How does a small protein grip a surface where oily side chains lie among polar and charged ones? Burying the oily groups pays, but a polar group stripped of its water needs a new partner. That is the problem posed by this site on a YfiR family protein from Roseateles, and the candidate is a helical minibinder of 94 residues.

Target sequence: MTPETARAKYVAAFGSYVEWPANAFADATAPFVIGVMDDEPMLRLLESGFKTGRLQGRPVEVKRIDNILQAAHVHLLYTPEGNTAPLRPLGALPILTIGPGIGFLDRGGIIGLLLRDEQLRFELNTKAAERSGLKVSAKLQQLALRNYEEGH

Starting binder: GEEDAEKLIKKMKKEMAKFNNPGDPDRTDENFRKLGMEILRFGRDNNLSEEEVEKLASALKEVLAKFTGSPRGKDHLKYLIAYYEDKAEEAANQ

Structure prediction before any mutation:
């Protein structure tokens, strides 16, 4: 499994360990929408992986996000290293934000991906998830390297 | 400055009225996104006072309260409100 494929699988799996509020979806048939900013390889991997796949009991739509306002429509947003889009205002919406590095959570991101001992790991900000109306499973919290502490 | 923020508020309210009219041919996701990006860029490109930022946040809330358009449009407005509220907190801490 390539490092790129491993990251895509982790991003996809996070969609299974988080509960979205019912009002995040227009109706029972609405798709689960994954947005990808500035990362064509990730976009293609997720598109391929979800051609017939489901999340939250829904078909999955994977979309390229060219600007931050388009992210207002997604349920899960992946951003690459070096992206500086304003993330904190997304906390008003039920969107799981995933990106690389420690600084991502400082900017208001929910899940920060990192390498530890050449293994892909992640940090989690449960308070940011809660502000967005997302409920993070106990299993996901247990798997995180740490729960990020805001303002302490 | 303040005159520019007031001009944006006036333009925003006028343009947003079009999106409350279901028969308006300019009522498209793209046109709504373009207006939203203009509002966002204004906050990015200008060093706004706390008062100016609070006026913009308040105006966006008034627009949201009257908005009869799509759920997507409401989500855009909620993002813009949160953006300017965050800027108001930044300004207040200076």
């Amino acid at each position: 499994m390539t490092p790129e494929t491993a990251r895509a699988k982790y991003v996809a799996a996070f969609g299974s360990y988080v509960e979205w509020p019912a009002n995040a979806f227009a109706d029972a048939t609405a798709p689960f929408v994954i947005g990808v900013m500035d990362d064509e390889p990730m976009l293609r991997l997720l598109e391929s992986g979800f051609k017939t796949g489901r999340l939250q009991g829904r078909p999955v739509e994977v979309k390229r996000i060219d600007n931050i306002l388009q992210a207002a429509h997604v349920h899960l947003l992946y951003t690459p290293e070096g992206n500086t889009a304003p993330l904190r205002p997304l906390g008003a919406l039920p969107i799981l934000t995933i990106g690389p590095g420690i600084g991502f959570l400082d900017r208001g991101g929910i899940i920060g991906l990192l390498l530890r001992d050449e293994q892909l790991r992640f940090e989690l900000n449960t308070k940011a998830a809660e502000r967005s109306g997302l409920k993070v499973s106990a299993k996901l919290q247990q798997l995180a390297l740490r729960n990020y502490e805001e303002g302490h | 400055g303040e005159e520019d923020a007031e001009k944006l508020i006036k333009k925003m309210k006028k343009e947003m009225a079009k999106f409350n009219n279901p028969g308006d041919p300019d009522r498209t996701d793209e046109n709504f996104r373009k207006l939203g990006m203009e509002i966002l860029r204004f906050g990015r490109d200008n060093n706004l006072s706390e008062e100016e930022v609070e006026k913009l946040a308040s105006a966006l809330k008034e627009v949201l309260a009257k908005f009869t358009g799509s759920p997507r449009g409401k989500d855009h407005l909620k993002y813009l409100i949160a953006y300017y509220e965050d800027k108001a907190e930044e300004a207040a801490n200076q």

Every structure and outcome here is a computed prediction, with no experiment behind it.

## Trial 1: p.Tyr83Gln

Q: The starting design has no reliable placement on the target, so binder Tyr83, in helix 4, has no contacts to name. What happens when glutamine replaces it?

A: Predicted binding is weaker. The variant also lacks a reliable placement, so contacts cannot tell us why. The starting design remains the running best.

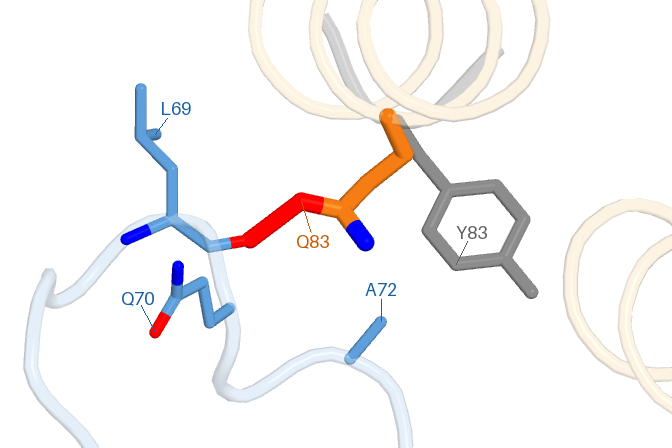
The p.Tyr83Gln change near target Leu69, Gln70 and Ala72, with the old binder laid onto the new pose, the old side chain gray, the new one orange and target residues blue. The close-ups each come from a single predicted structure, whose polar contacts are dashed; only those that persist from model to model count as bonds in the text.

## Trial 2: p.Arg33Glu

Q: Binder Arg33, in helix 2, likewise has no assignable partner. What does reversing its charge with glutamate do?

A: Predicted affinity rises sharply, and this variant becomes the running best. The binder now takes a defined position, with Glu33 hydrogen bonding to target Asn67 and Gln70 and resting against the latter. A carboxylate is a good acceptor for amide donors, so these bonds probably help anchor helix 2.

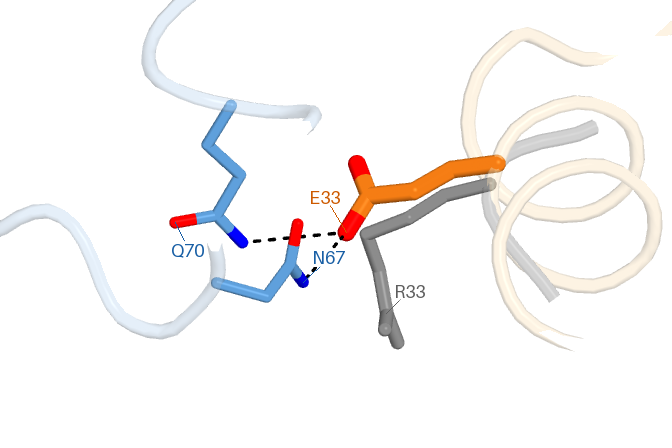
The p.Arg33Glu change beside target Asn67 and Gln70.

## Trial 3: p.Ala82Leu

Q: In helix 4, binder Ala82 sets its methyl group against target Pro89. How does the larger leucine fare?

A: It brings a large predicted loss. Leu82 touches target Pro89, Ala92 and Leu93, but binder Lys78 loses its contact with Leu93. The added bulk may disturb the way the helix sits.

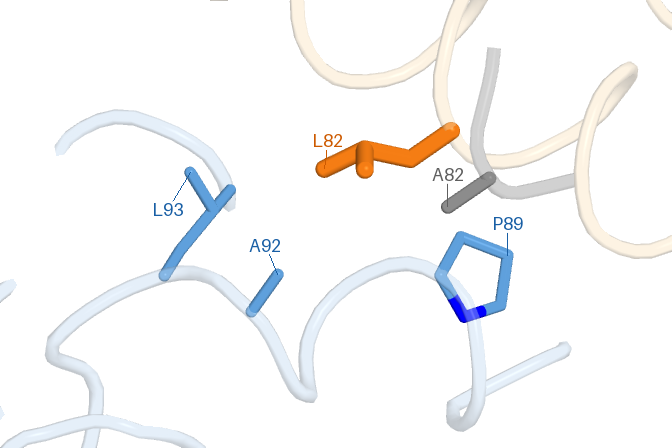
The p.Ala82Leu change with target Pro89, Ala92 and Leu93.

## Trial 4: p.Tyr79Phe

Q: Binder Tyr79, in helix 4, nestles among target Ile68, Leu69, Pro89 and Leu90 and hydrogen bonds to the backbone of target Pro86. What if phenylalanine takes its place, removing only the hydroxyl?

A: Predicted affinity falls steeply. Phe79 keeps the same nonpolar neighbours but cannot make the hydrogen bond. That bond likely fixes the ring in place while satisfying a backbone group shielded from water.

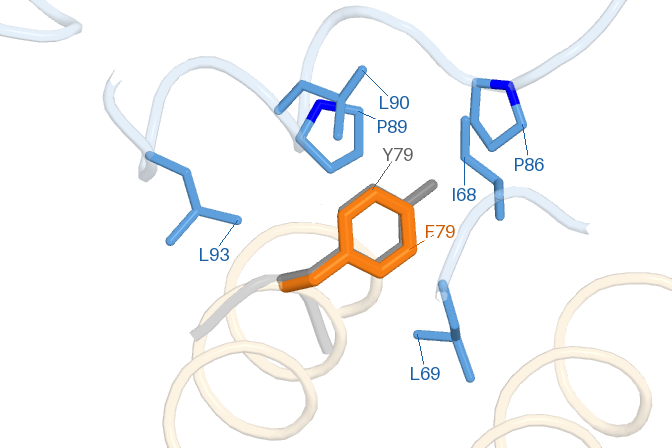
The p.Tyr79Phe change among target Ile68, Leu69, Pro86, Pro89, Leu90 and Leu93.

## Trial 5: p.Ala82Ser

Q: Return to binder Ala82, lying against target Pro89. What comes of serine, which is small but polar?

A: The change is predicted to weaken binding. Ser82 still touches Pro89 and adds a hydrogen bond to its backbone. Perhaps that bond does not repay the cost of drawing a hydroxyl out of water, and serine also favors helices less than alanine does.

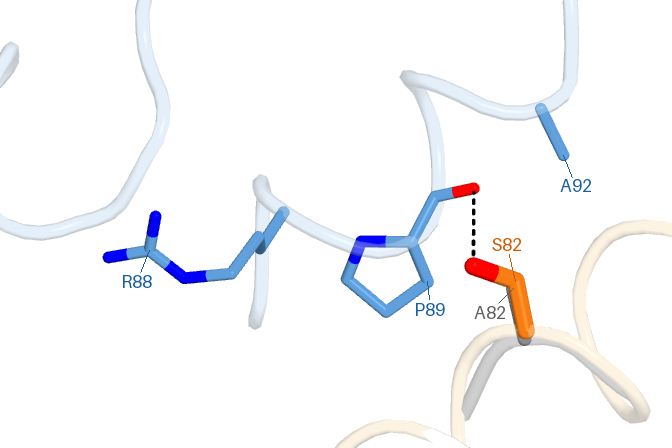
The p.Ala82Ser change near target Arg88, Pro89 and Ala92.

## Trial 6: p.Lys78Ser

Q: Binder Lys78, in helix 4, lies along target Leu93. Does shortening it to serine matter?

A: The variant is inferior by the score. Ser78 only grazes Leu93. Lysine carries its charge on a long hydrocarbon stem, which probably covers the leucine in a way serine cannot.

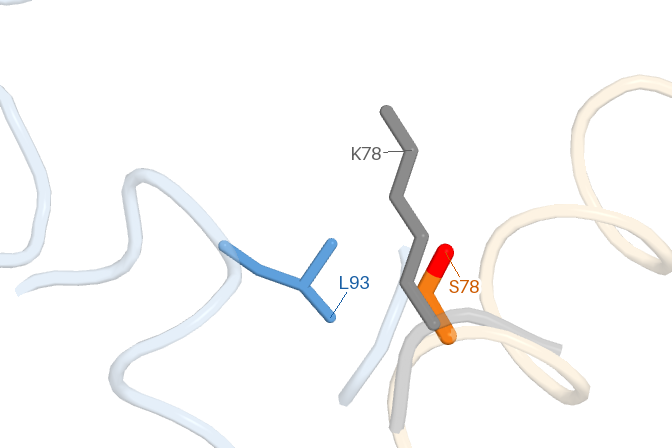
The p.Lys78Ser change next to target Leu93.

## Trial 7: p.Ala82Tyr

Q: Suppose binder Ala82, the neighbour of target Pro89, becomes tyrosine. What does an aromatic ring do here?

A: Predicted affinity falls. Tyr82 reaches target Ala92 and Leu93 as well as Pro89. It costs less than the smaller leucine, so size alone is no explanation. Taken together, the substitutions suggest a close fit best served by a small, nonpolar, helix-favoring residue.

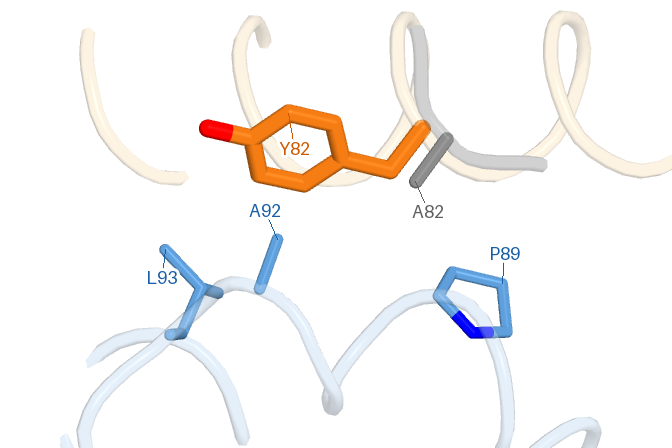
The p.Ala82Tyr change with target Pro89, Ala92 and Leu93.

## Trial 8: p.Tyr79Leu

Q: Binder Tyr79 contacts target Ile68, Leu69, Pro89 and Leu90 and bonds to the Pro86 backbone. How does leucine compare?

A: Predicted binding is weaker than for the running best. Leu79 retains the nonpolar contacts and, like phenylalanine, loses the hydrogen bond, which again points to the hydroxyl. The contacts do not explain why leucine suffers less.

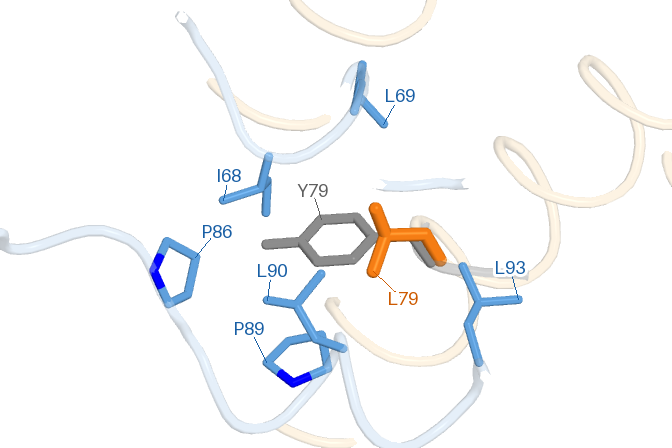
The p.Tyr79Leu change among target Ile68, Leu69, Pro86, Pro89, Leu90 and Leu93.

## Trial 9: p.Asp75Glu

Q: Binder Asp75, in helix 4, touches target Ala72 and His73. What follows when glutamate carries the same charge one carbon farther out?

A: The result is a predicted loss. Glu75 keeps both partners and adds target Leu93, so the contacts offer no clear cause. One possibility is that the more flexible chain costs more to hold still.

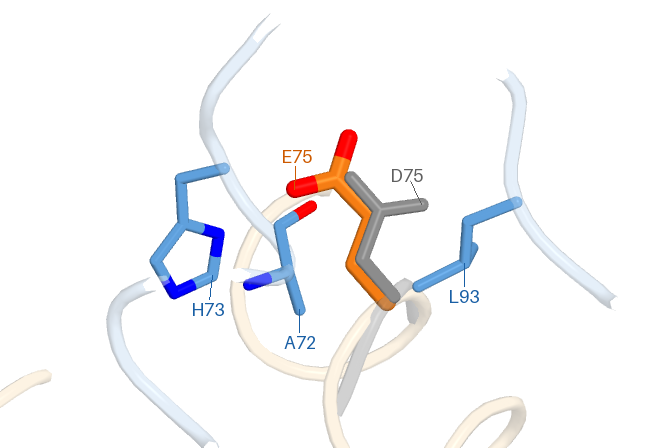
The p.Asp75Glu change beside target Ala72, His73 and Leu93.

## Trial 10: p.Asp86Ile

Q: Binder Asp86, farther along helix 4, just brushes target Arg88. What is the effect of trading an acid near an arginine for isoleucine?

A: The change is predicted to strengthen binding, and it joins Glu33 in the running best. Ile86 presses against target Arg88 and Pro89. Arginine's stem and proline's ring both offer hydrocarbon surface, and covering them seems worth more than a glancing approach of opposite charges.

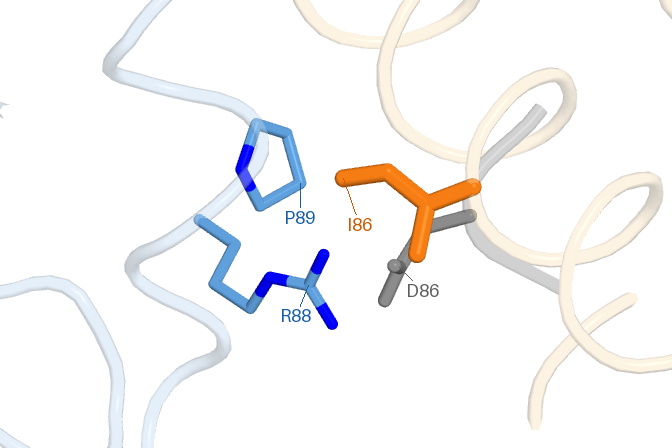
The p.Asp86Ile change with target Arg88 and Pro89.

## Trial 11: p.Met37Thr

Q: From helix 2, binder Met37 leans on target Asn67 and Leu69. How does the shorter, branched threonine do?

A: Predicted affinity falls. Thr37 hardly reaches either residue, and binder Glu33 loses its hydrogen bond to Asn67, although binder Arg72 gains one to target His73. Methionine's reach probably helps keep helix 2 seated.

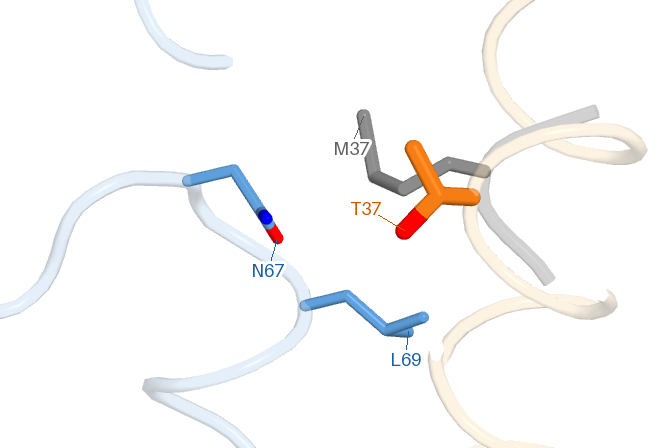
The p.Met37Thr change near target Asn67 and Leu69.

## Trial 12: p.Gly36Tyr

Q: Binder Gly36, in helix 2, makes only faint contact with target Leu69. What happens if tyrosine supplies a side chain there?

A: Predicted binding is much weaker, and the binder no longer has a dependable placement. With no contacts to read, we can only infer that the helix passes too close to the target to admit a ring.

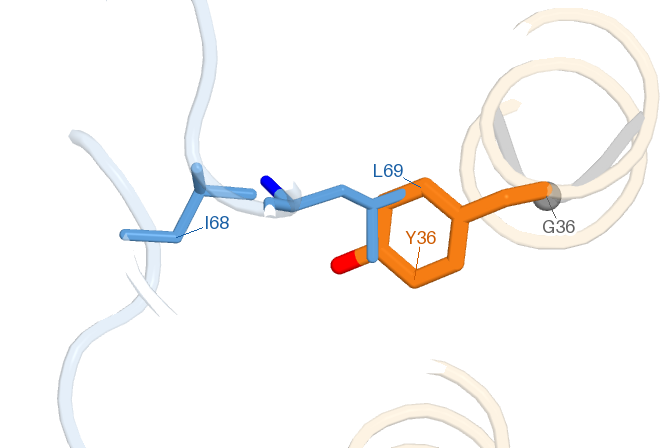
The p.Gly36Tyr change near target Ile68 and Leu69, with the variant laid onto the earlier design's pose.

## Trial 13: p.Glu90Val

Q: Binder Glu90, late in helix 4, skims target Arg88. What does replacing this acid with nonpolar valine yield?

A: It yields a predicted loss. Val90 makes no lasting contact with the target. It is probably too distant to pack, while giving up glutamate's longer-range attraction to the arginine.

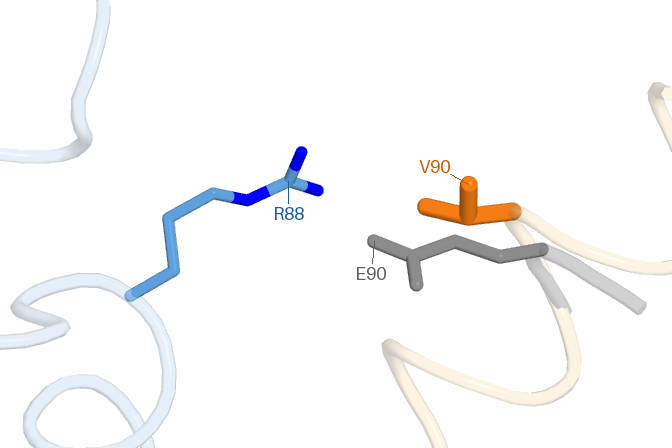
The p.Glu90Val change with target Arg88.

## Trial 14: p.His76Ile

Q: Binder His76, in helix 4, rests on target Leu69 and hydrogen bonds to its backbone. Which way does isoleucine move the prediction?

A: Predicted affinity rises, and the change is carried into the running best. Ile76 stays against Leu69 without the hydrogen bond, while binder Leu80 loses touch with that leucine. A fully nonpolar partner may suit Leu69 better, and it avoids the cost of burying histidine's polar ring.

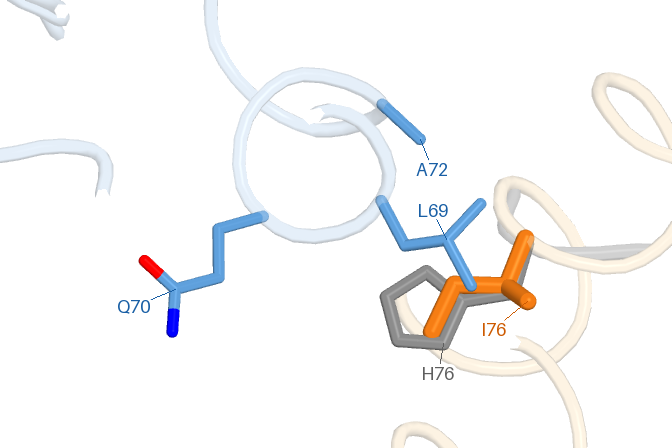
The p.His76Ile change beside target Leu69, Gln70 and Ala72.

## Trial 15: p.Leu40Phe

Q: Binder Leu40, in helix 2, also meets target Leu69. What difference does phenylalanine make?

A: Predicted binding is essentially unchanged, so the running best keeps leucine. Phe40 contacts target Ile68 and Pro86 instead, and binder Leu80 regains target Leu69. One nonpolar arrangement appears to replace another of similar worth.

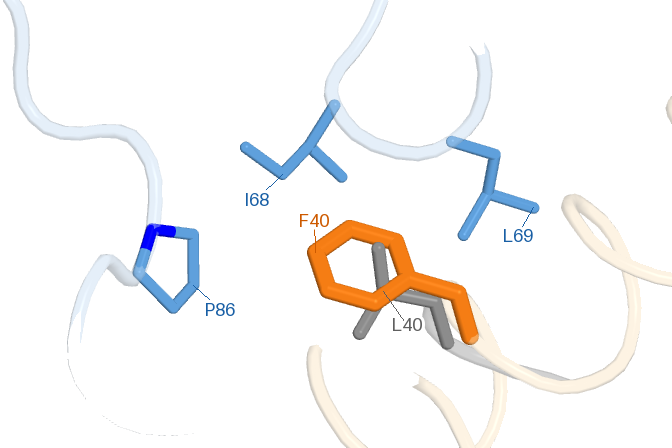
The p.Leu40Phe change among target Ile68, Leu69 and Pro86.

## Trial 16: p.Tyr83Arg

Q: In the running best, binder Tyr83 lies against target Pro86 and Pro89. How does arginine fare in this helix 4 position?

A: It is far inferior by the score. Arg83 touches the same prolines, so the partners alone do not explain the drop. Aromatic faces stack well on proline, and a positive charge may be unwelcome near target Arg88. A preference for the ring also fits the earlier glutamine result.

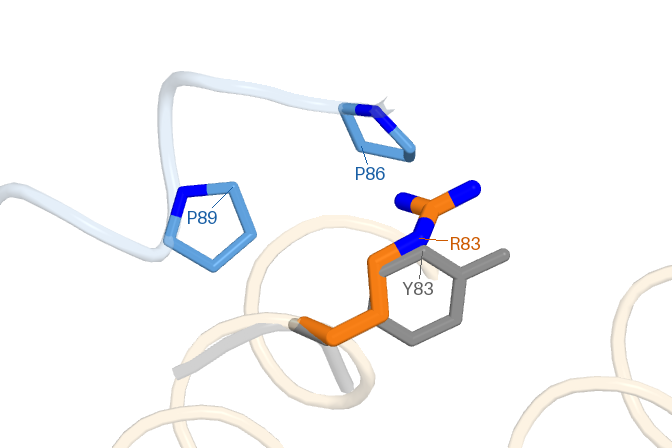
The p.Tyr83Arg change with target Pro86 and Pro89.

## What the target wants

The best design overall combines p.Arg33Glu, p.His76Ile and p.Asp86Ile. Its predicted binding is far stronger than that of the starting design, and its interface is modelled with confidence.

Final binder: GEEDAEKLIKKMKKEMAKFNNPGDPDRTDENFEKLGMEILRFGRDNNLSEEEVEKLASALKEVLAKFTGSPRGKDILKYLIAYYEIKAEEAANQ

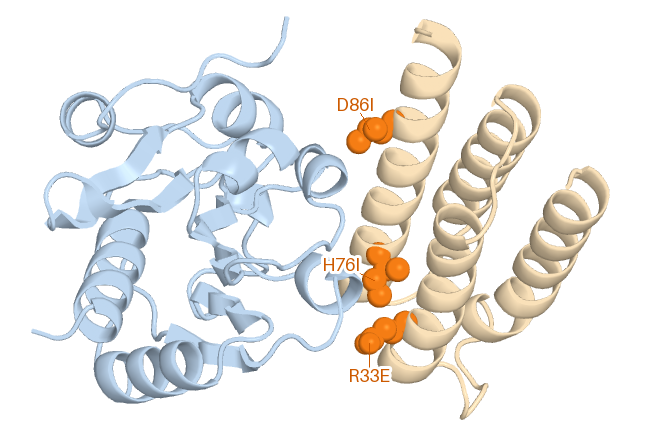
The whole final complex, with the target pale blue, the binder pale orange and the side chains that differ from the start as orange spheres.

The predictions favor a nonpolar core held by a few well-placed hydrogen bonds. On binder helix 4, they favor Tyr79, with its ring among target Ile68, Leu69, Pro89 and Leu90 and its hydroxyl at the Pro86 backbone. Around target Pro89 they prefer a small binder Ala82, an aromatic Tyr83 and a nonpolar Ile86. Binder Ile76 covers target Leu69, the long binder Lys78 covers target Leu93, and the short binder Asp75 hydrogen bonds to target His73 in the final model. Binder Arg72 also touches that histidine but sits near the like charge of target Lys63, a pairing no trial tests.

On binder helix 2, the predictions favor an acceptor, Glu33, facing target Asn67 and Gln70, along with the reach of Met37 and either leucine or phenylalanine at position 40. They disfavor bulk at binder positions 36 and 82, serine at 82, arginine at 33 or 83, shortened side chains at 37 or 78, a longer acid at 75, valine at 90 and loss of the Tyr79 hydroxyl.